# Side-chain changes in a minibinder against a Cytophagaceae peptidyl-prolyl cis-trans isomerase

The surface covered by the binder on this Cytophagaceae peptidyl-prolyl cis-trans isomerase comprised strands bearing both hydrophobic and charged side chains, adjoining loops, and a leucine-rich helical stretch near the amino terminus.

Target sequence: MNKLLFCLLLMGLSLGYAQAQYDTLKTPSGIKYVVFKKGTGTQQPVKGQKVKVKYIGKLPNGKRFDPPKGPAADFQFKIGAGEVIPGWDEGVLLMHVGEIGFLFVPPSLAYGARGVPDEDSPGQYIIPLNTELMFEIELVNIK

Starting minibinder, 68 residues: SAREEYELLMKALKYLFFDPEELERFLRRFEREKREYAEEVGAESEEEEVESSIVVPKMLIEEYMNNR

Predicted complex (target, then binder):
């Protein structure tokens, strides 16, 4: 595996594999977004619409916090309604239907200085204080 | 810019891999084999060096996404 992967990387450099582009975005609020795979449409959600996403949330050390195991979680919410962390209400507006990307949410738009305590392990945190989060997120559709 | 894209892609890699030491070992191995290949076939231009620096995080991200 590792040797084959190294050989493929070298051949990719020779064949101009770097032609693939990942669009990036930053907002004044501190959100950063990387498009991994473009969607098939140009439609973006607007405040008040119900959307369906698939996601995996990760901590800066690479640990998954939601879902902690298994496939990406399915979730529906009304965008802009405060049903999710502010970084999602803002960040998902940047996405197009069918798009998959990496959404970086600063702590001020997530769980801030409070974090998320682990109720099963007193004194420990599922999400530590003042922690940036990254979501692998797909905008499946707008309902 | 390409530099900003590279930095953000490298940031994404840290979140995607649970073991940052494994990531670092992989990147060091890649750079070693890249130098060995360049010596075998001739020196790379600086444009090829910049382009190759951007390709690595893209390929690693795709490897992760295909195997998750």
């Amino acid at each position: 595996m590792n040797k084959l992967l190294f050989c493929l990387l070298l051949m990719g450099l020779s064949l101009g594999y770097a032609q693939a582009q990942y669009d990036t975005l930053k907002t004044p609020s501190g959100i950063k977004y990387v498009v991994f795979k473009k969607g098939t449409g140009t439609q973006q959600p607007v405040k008040g619409q119900k959307v369906k996403v698939k996601y995996i949330g990760k901590l800066p050390n690479g640990k998954r916090f939601d879902p902690p195991k298994g496939p990406a979680a399915d979730f529906q919410f009304k965008i802009g309604a405060g049903e999710v962390i502010p970084g999602w209400d803002e960040g998902v507006l940047l996405m197009h239907v069918g798009e998959i990307g990496f959404l970086f949410v600063p702590p001020s738009l997530a769980y801030g200085a409070r974090g998320v305590p682990d109720e099963d392990s007193p004194g420990q945190y599922i999400i530590p204080l003042n922690t940036e989060l990254m979501f692998e997120i797909e905008l499946v559709n707008i309902k | 810019s390409a530099r900003e894209e590279y930095e953000l892609l490298m940031k994404a890699l840290k979140y995607l891999f649970f073991d940052p030491e494994e990531l670092e070992r992989f990147l060091r191995r890649f750079e070693r084999e890249k130098r060995e290949y360049a010596e075998e076939v001739g020196a790379e231009s600086e444009e090829e060096e910049v382009e190759s620096s951007i390709v690595v995080p893209k390929m690693l991200i795709e490897e992760y996404m295909n195997n998750r």

All structures and binding outcomes described here came from computation, and none was measured. Each mutant was made from, and compared with, the incumbent, meaning the best design up to that point. Changes always refer to binder residues.

## p.Lys14Pro

Lys14, in the binder's first helix, had no assignable contacts, because the starting design could not be placed reliably on the target. With proline there, predicted binding was much stronger, and the mutant became the incumbent. Pro14 formed a main-chain hydrogen bond with the backbone of target Gly62. Proline restricts backbone rotation and has no amide hydrogen, so it may have shaped the end of the helix to present its carbonyl to this target loop.

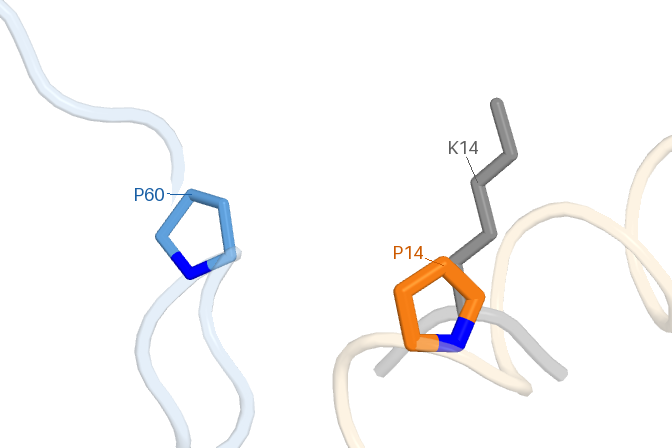
Close-up of p.Lys14Pro near target Pro60, with the old side chain in gray, the new one in orange and the target's residues in blue. Only one of the repeated predictions is pictured each time, with dashes for its possible hydrogen bonds; the text goes by what most predictions agree on, which may be fewer bonds.

## p.Glu5Leu + p.Glu33Phe

Glu5 in the first helix lay against target Tyr22 and Thr24, and Glu33 in the second against target Phe6. The pair was strongly disfavored by the calculation and was dropped. No dependable binding mode remained. The glutamates may have suited partly exposed sites better than hydrophobic residues did, although neither change was tested alone.

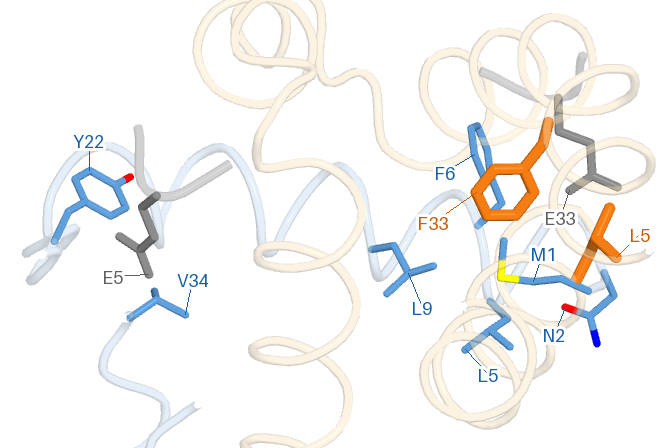
The p.Glu5Leu + p.Glu33Phe mutant laid onto the earlier pose, with target residues including Phe6, Leu9, Tyr22 and Val34.

## p.Glu62Ile

Glu62, in the third helix, rested on target Phe36. Computed binding went down sharply with isoleucine, and the incumbent was retained. The mutant's position on the target became uncertain. Glutamate can lay its methylene groups against a ring while keeping its charge available to water or a basic neighbor, a dual role that the branched, nonpolar isoleucine probably could not fill.

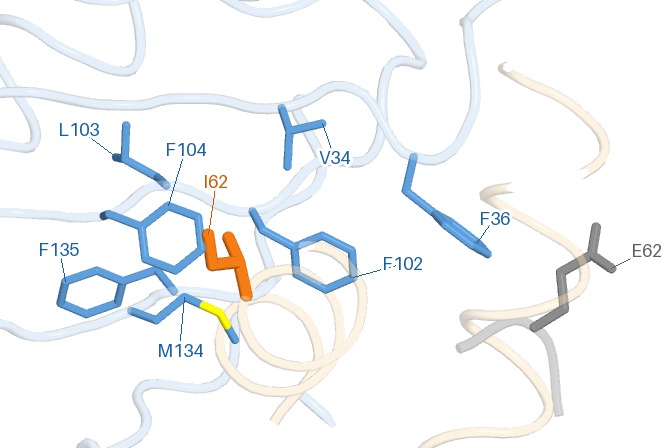
The p.Glu62Ile mutant superimposed on the earlier pose, with target residues including Val34, Phe36 and Phe102.

## p.Ala12Asp + p.Arg68Ser

Ala12 in the first helix contacted target Phe102, while the binder's terminal Arg68 formed a salt bridge with target Glu136. This mutant underperformed badly in silico and was discarded. It yielded no credible complex. Pressing a carboxylate against an aromatic surface and removing an ion pair could each have been costly, but their contributions were not separated.

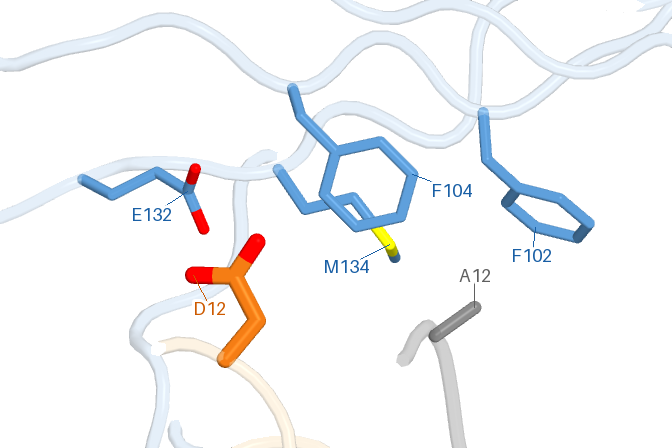
The p.Ala12Asp change laid onto the earlier pose, with target Phe102, Phe104, Glu132 and Met134.

## p.Leu8Glu + p.Leu16Asn

Both leucines belonged to the first helix: Leu8 touched target Thr24, Lys32 and Val34, and Leu16 touched target Phe102, Met134 and Glu136. Predicted binding was far weaker, so both leucines stayed. The mutant could not be docked with confidence. Polar side chains are expensive to remove from water, and one or both presumably disrupted the hydrophobic face resting on the target's strands.

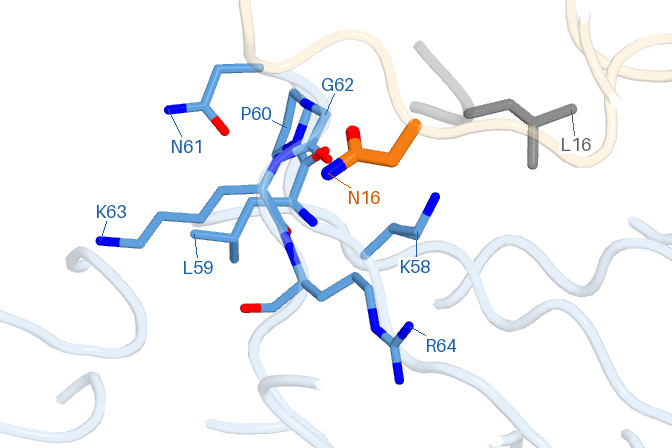
The p.Leu16Asn change on the earlier pose, with target residues Lys58 through Arg64.

## p.Ser1Glu + p.Phe17Leu

Ser1 made no persistent contact, and Phe17, in the loop after the first helix, only grazed target Asn61 and Gly62. The combination was predicted to be highly deleterious and was not kept. A well-defined binding mode was lost. The sparse original contacts did not explain an effect this large.

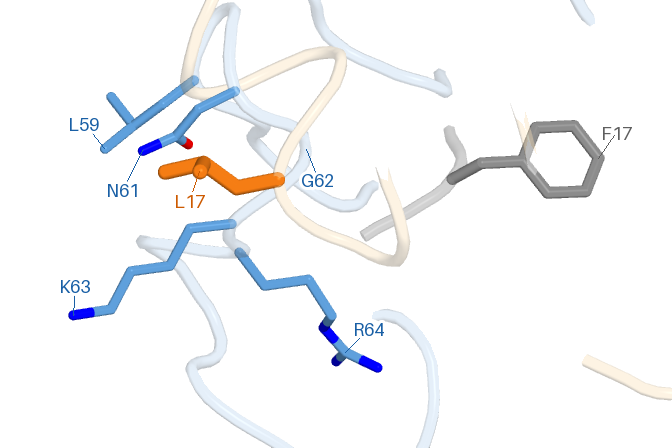
The p.Phe17Leu change overlaid on the earlier pose, with target Leu59 and Asn61 through Arg64.

## p.Glu46Asp

Glu46, in the third helix, had no lasting contact with the target. The aspartate mutant outperformed the incumbent in silico and replaced it. Asp46 made no regular contact either, but the binder shifted: its Leu9 gained contact with target Phe102, while its Arg29 and Tyr37 left target Met1 and Phe6, respectively. The shorter side chain may have acted indirectly, by altering how the helices sat on the target.

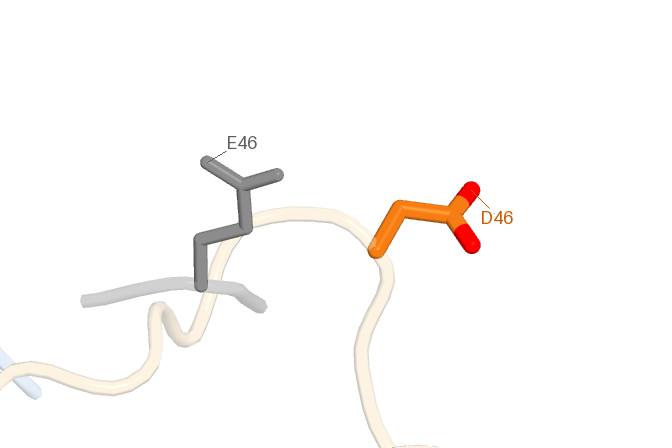
Close-up of p.Glu46Asp, with the old binder laid onto the new pose and no target residue near enough to draw.

## p.Tyr15Ile + p.Phe18Asn

Tyr15 in the first helix nestled among target Lys58, Leu59, Pro60, Phe104, Leu133 and Met134. It also hydrogen-bonded to target Glu132 and, through its backbone, to target Lys58. The binder's loop residue Phe18 covered target Asn61, Gly62 and Lys63. Computed binding fell steeply, and the incumbent stood. No trustworthy placement emerged. Isoleucine probably could not replace the tyrosine's ring and hydroxyl, though a contribution from Asn18 could not be excluded.

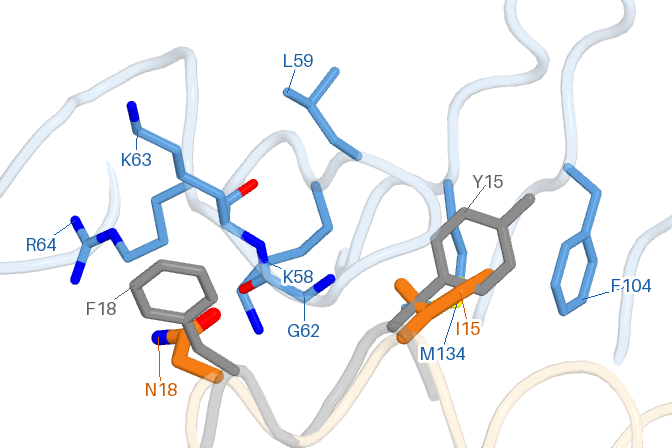
The p.Tyr15Ile + p.Phe18Asn mutant on the earlier pose, with target residues including Lys58, Gly62, Phe104 and Met134.

## p.Tyr15Phe + p.Arg68Pro

Tyr15 held the contacts just described, and Arg68 paired with target Glu136 while lying near the like charge of target Lys58. The calculation heavily disfavored this mutant, which was set aside. Its complex was too uncertain for contacts to be assigned. Phenylalanine lacks the hydroxyl suited to target Glu132, and proline cannot form a salt bridge, so the loss of either polar interaction might have been responsible.

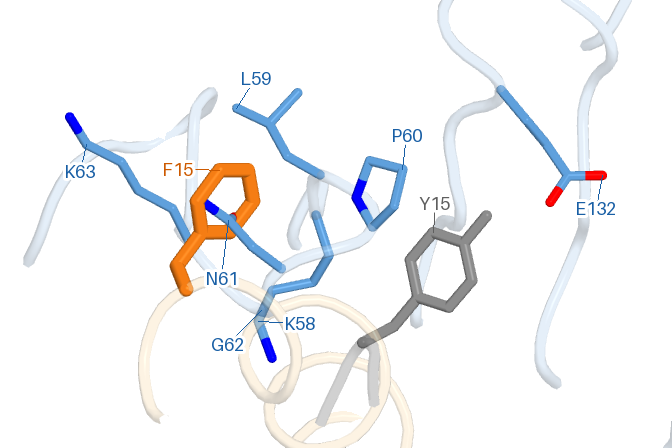
The p.Tyr15Phe change laid onto the earlier pose, with target Lys58 through Lys63 and Glu132.

## p.Leu9Ala

The binder's Leu9, in the first helix, spanned target Val34 and Phe102. Alanine made predicted binding much weaker, and leucine was retained. The binder no longer settled into a reliable position. Because this change was made alone, it suggested that the hydrophobic patch needed more bulk here than a methyl group supplied.

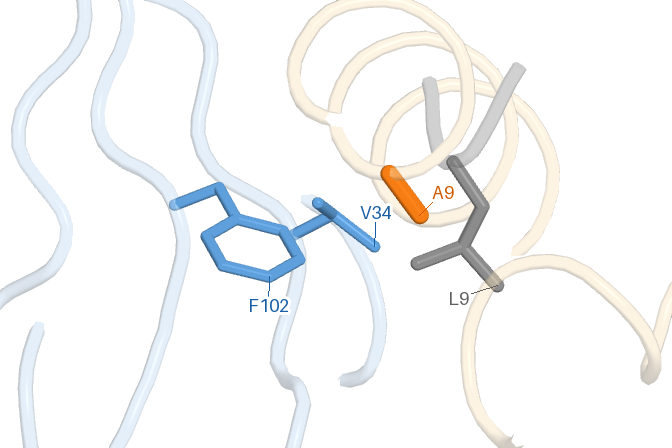
The p.Leu9Ala mutant superimposed on the earlier pose, with target Val34 and Phe102.

## p.Glu24Arg + p.Pro57Leu

Neither Glu24 in the second helix nor Pro57 in the third touched the target consistently. Computed binding went up substantially, and this mutant became the incumbent. The new residues also stayed off the target, but binder Glu51 now met target Tyr17, and binder Lys58 hydrogen-bonded to the backbone of target Val35. Removing a proline may have regularized the third helix, and arginine may have eased repulsion within an acidic stretch of the binder. Neither change could be credited alone.

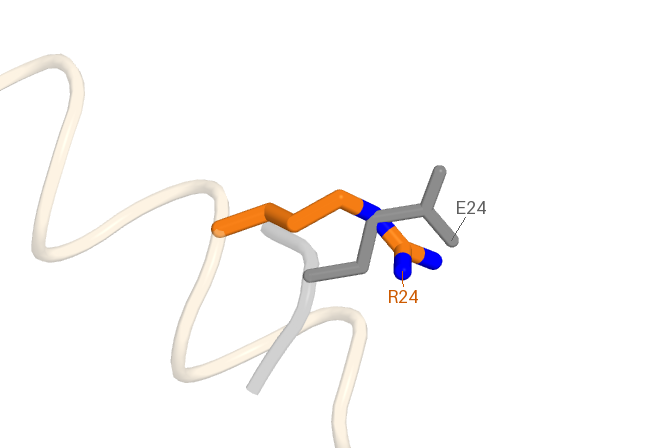
Close-up of p.Glu24Arg, with no target residue close enough to be shown.

## p.Glu48Gln

Glu48, in the third helix, just brushed target Leu10. The change was predicted to be neutral and was not carried forward. Gln48 had no stable contact, and binder Glu51 lost its contact with target Tyr17. Neither that interaction nor the charge at position 48 appeared to matter much.

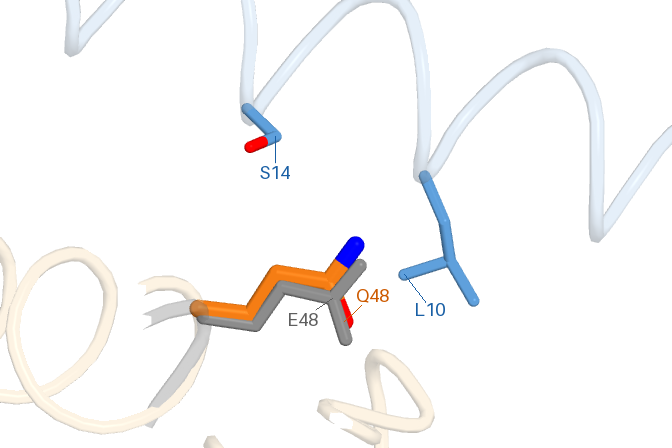
Close-up of p.Glu48Gln with target Leu10 and Ser14.

## p.Glu51Thr + p.Lys58Phe

In the third helix, Glu51 lay against target Tyr17, while binder Lys58 touched target Phe36 and hydrogen-bonded to the backbone of target Val35. The mutant greatly underperformed in silico, leaving the incumbent in place. In a shifted pose, Thr51 scarcely reached target Gln19, and Phe58 lay against target Tyr22 and Phe36. Binder Leu9 parted from target Phe102, and binder Phe18 from target Asn61. Loss of the lysine's hydrogen bond was a plausible cause, but threonine, a poor helix former, could also have contributed.

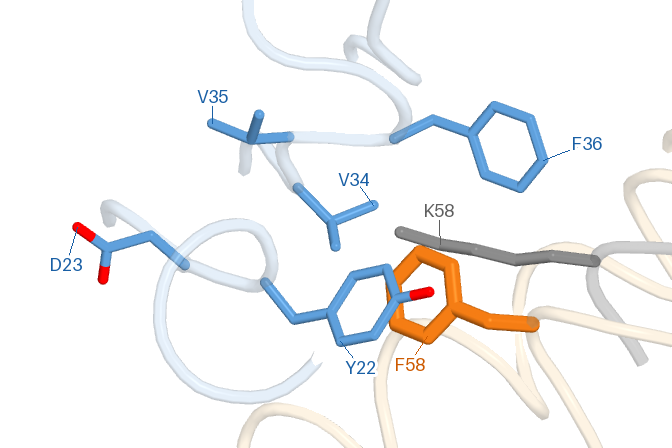
Close-up of p.Lys58Phe with target Tyr22, Asp23, Val34, Val35 and Phe36.

## p.Glu51Leu

Glu51, which touched target Tyr17, was next changed alone. Computed binding was essentially unchanged, and glutamate remained. Leu51 contacted target Leu10 and Leu13 instead, and binder Ser52 gained contact with target Phe6. The new hydrophobic packing may merely have offset what was given up.

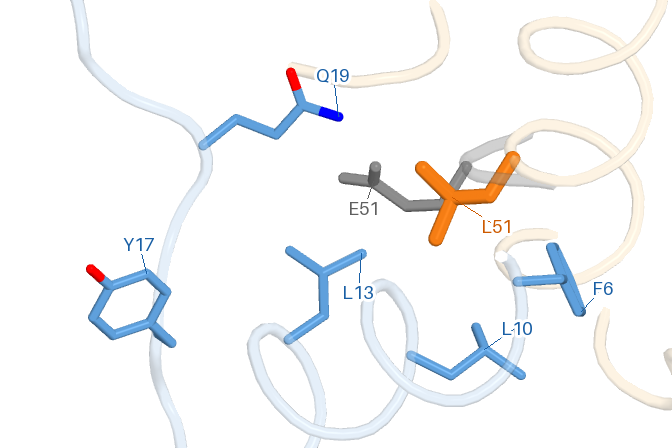
Close-up of p.Glu51Leu with target Phe6, Leu10, Leu13, Tyr17 and Gln19.

## p.Glu51Trp

The same glutamate, beside target Tyr17, was replaced by tryptophan. The calculation neither favored nor disfavored the mutant, so the incumbent stayed. Trp51 also rested on target Leu10 and Leu13. Similar outcomes for three such different side chains suggested that this position was permissive and that extra bulk offered little.

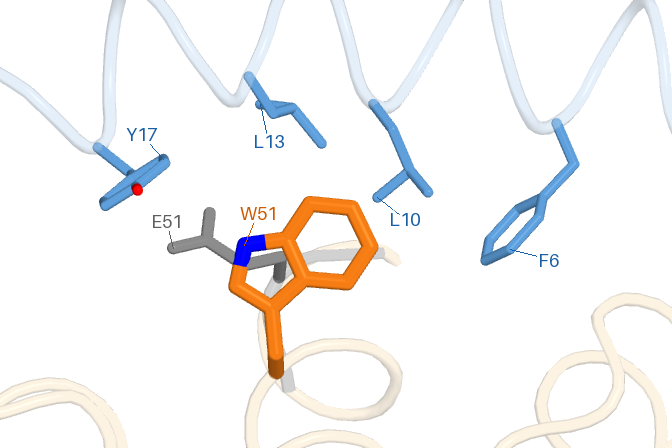
Close-up of p.Glu51Trp with target Phe6, Leu10, Leu13 and Tyr17.

## p.Phe18Gly

The binder's loop residue Phe18 lay across target Asn61, Gly62 and Lys63. Predicted binding was about the same with glycine, and the change was not adopted. Gly18 only skimmed target Asn61 and Gly62, binder Ala12 gained contact with target Met134, and binder Glu51 left target Tyr17. The ring thus seemed dispensable, which pointed to Tyr15 as the likelier source of the loss with p.Tyr15Ile + p.Phe18Asn.

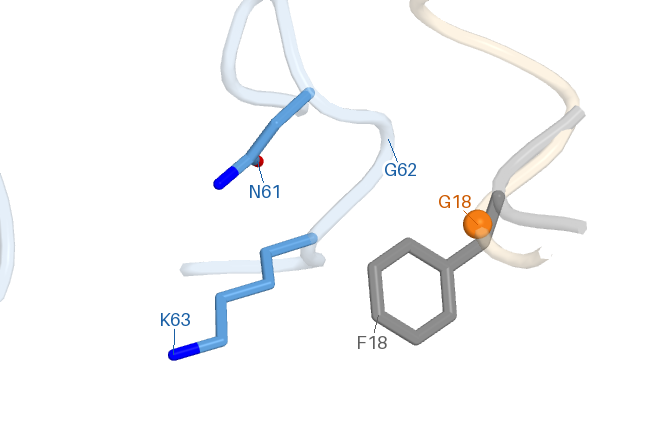
Close-up of p.Phe18Gly with target Asn61, Gly62 and Lys63.

## p.Pro14Trp

Pro14 shared a backbone hydrogen bond with target Gly62. Tryptophan was predicted to be strongly deleterious, and proline was kept. Trp14 leaned on target Asn61 and Gly62, but the hydrogen bond disappeared and the binder moved. Its Leu8 gained contact with target Phe104, while its Phe18 and Glu51 left target Asn61 and Tyr17, respectively. As with lysine, the result suggested that backbone geometry mattered more here than side-chain size.

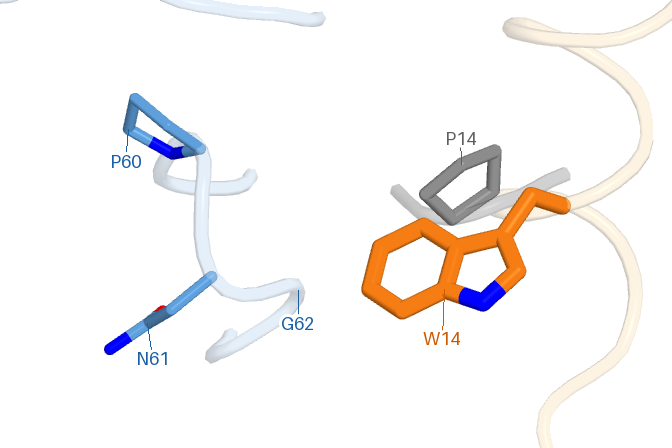
Close-up of p.Pro14Trp with target Pro60, Asn61 and Gly62.

## p.Lys14Pro + p.Glu24Arg + p.Glu46Asp + p.Pro57Leu

The best design overall carried these four changes. Its interface was modelled with confidence, and its predicted binding was far stronger than that of the starting design.

Final sequence: SAREEYELLMKALPYLFFDPEELRRFLRRFEREKREYAEEVGAESDEEEVESSIVVLKMLIEEYMNNR

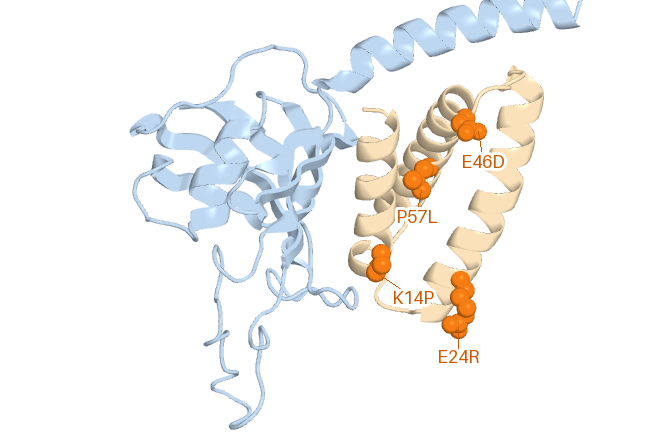
The whole final complex, with the target in pale blue, the binder in pale orange and the side chains that differ from the start as orange spheres.

The predictions favored a first helix with a hydrophobic face against the target's strands: leucines at binder positions 8, 9 and 16 and a small Ala12, together covering target Val34, Phe102 and Met134. They also favored proline at 14, with its backbone bonded to target Gly62, and tyrosine at 15, combining broad packing with a hydrogen bond to target Glu132. Binder Lys11 formed a salt bridge with that same glutamate.

On the third helix, binder Lys58, Ile61, Glu62 and Met65 gathered around target Phe36. Long side chains with charged tips appeared to suit this edge of the site, with binder Lys58 reaching the backbone of target Val35, and binder Glu62 and the terminal Arg68 pairing with target Lys37 and Glu136, respectively. Away from the interface, the calculation favored Asp46 and the combination of Arg24 and Leu57 in the binder.

Binder positions 18, 48 and 51 tolerated the single changes tried, with no predicted gain. The clearest things to avoid, according to the predictions, were shrinking Leu9 to alanine, placing lysine or tryptophan at 14, and exchanging Glu62 for isoleucine. Paired changes also argued, less directly, against polar residues on the hydrophobic face and against trading hydrogen bonds or salt bridges for nonpolar side chains.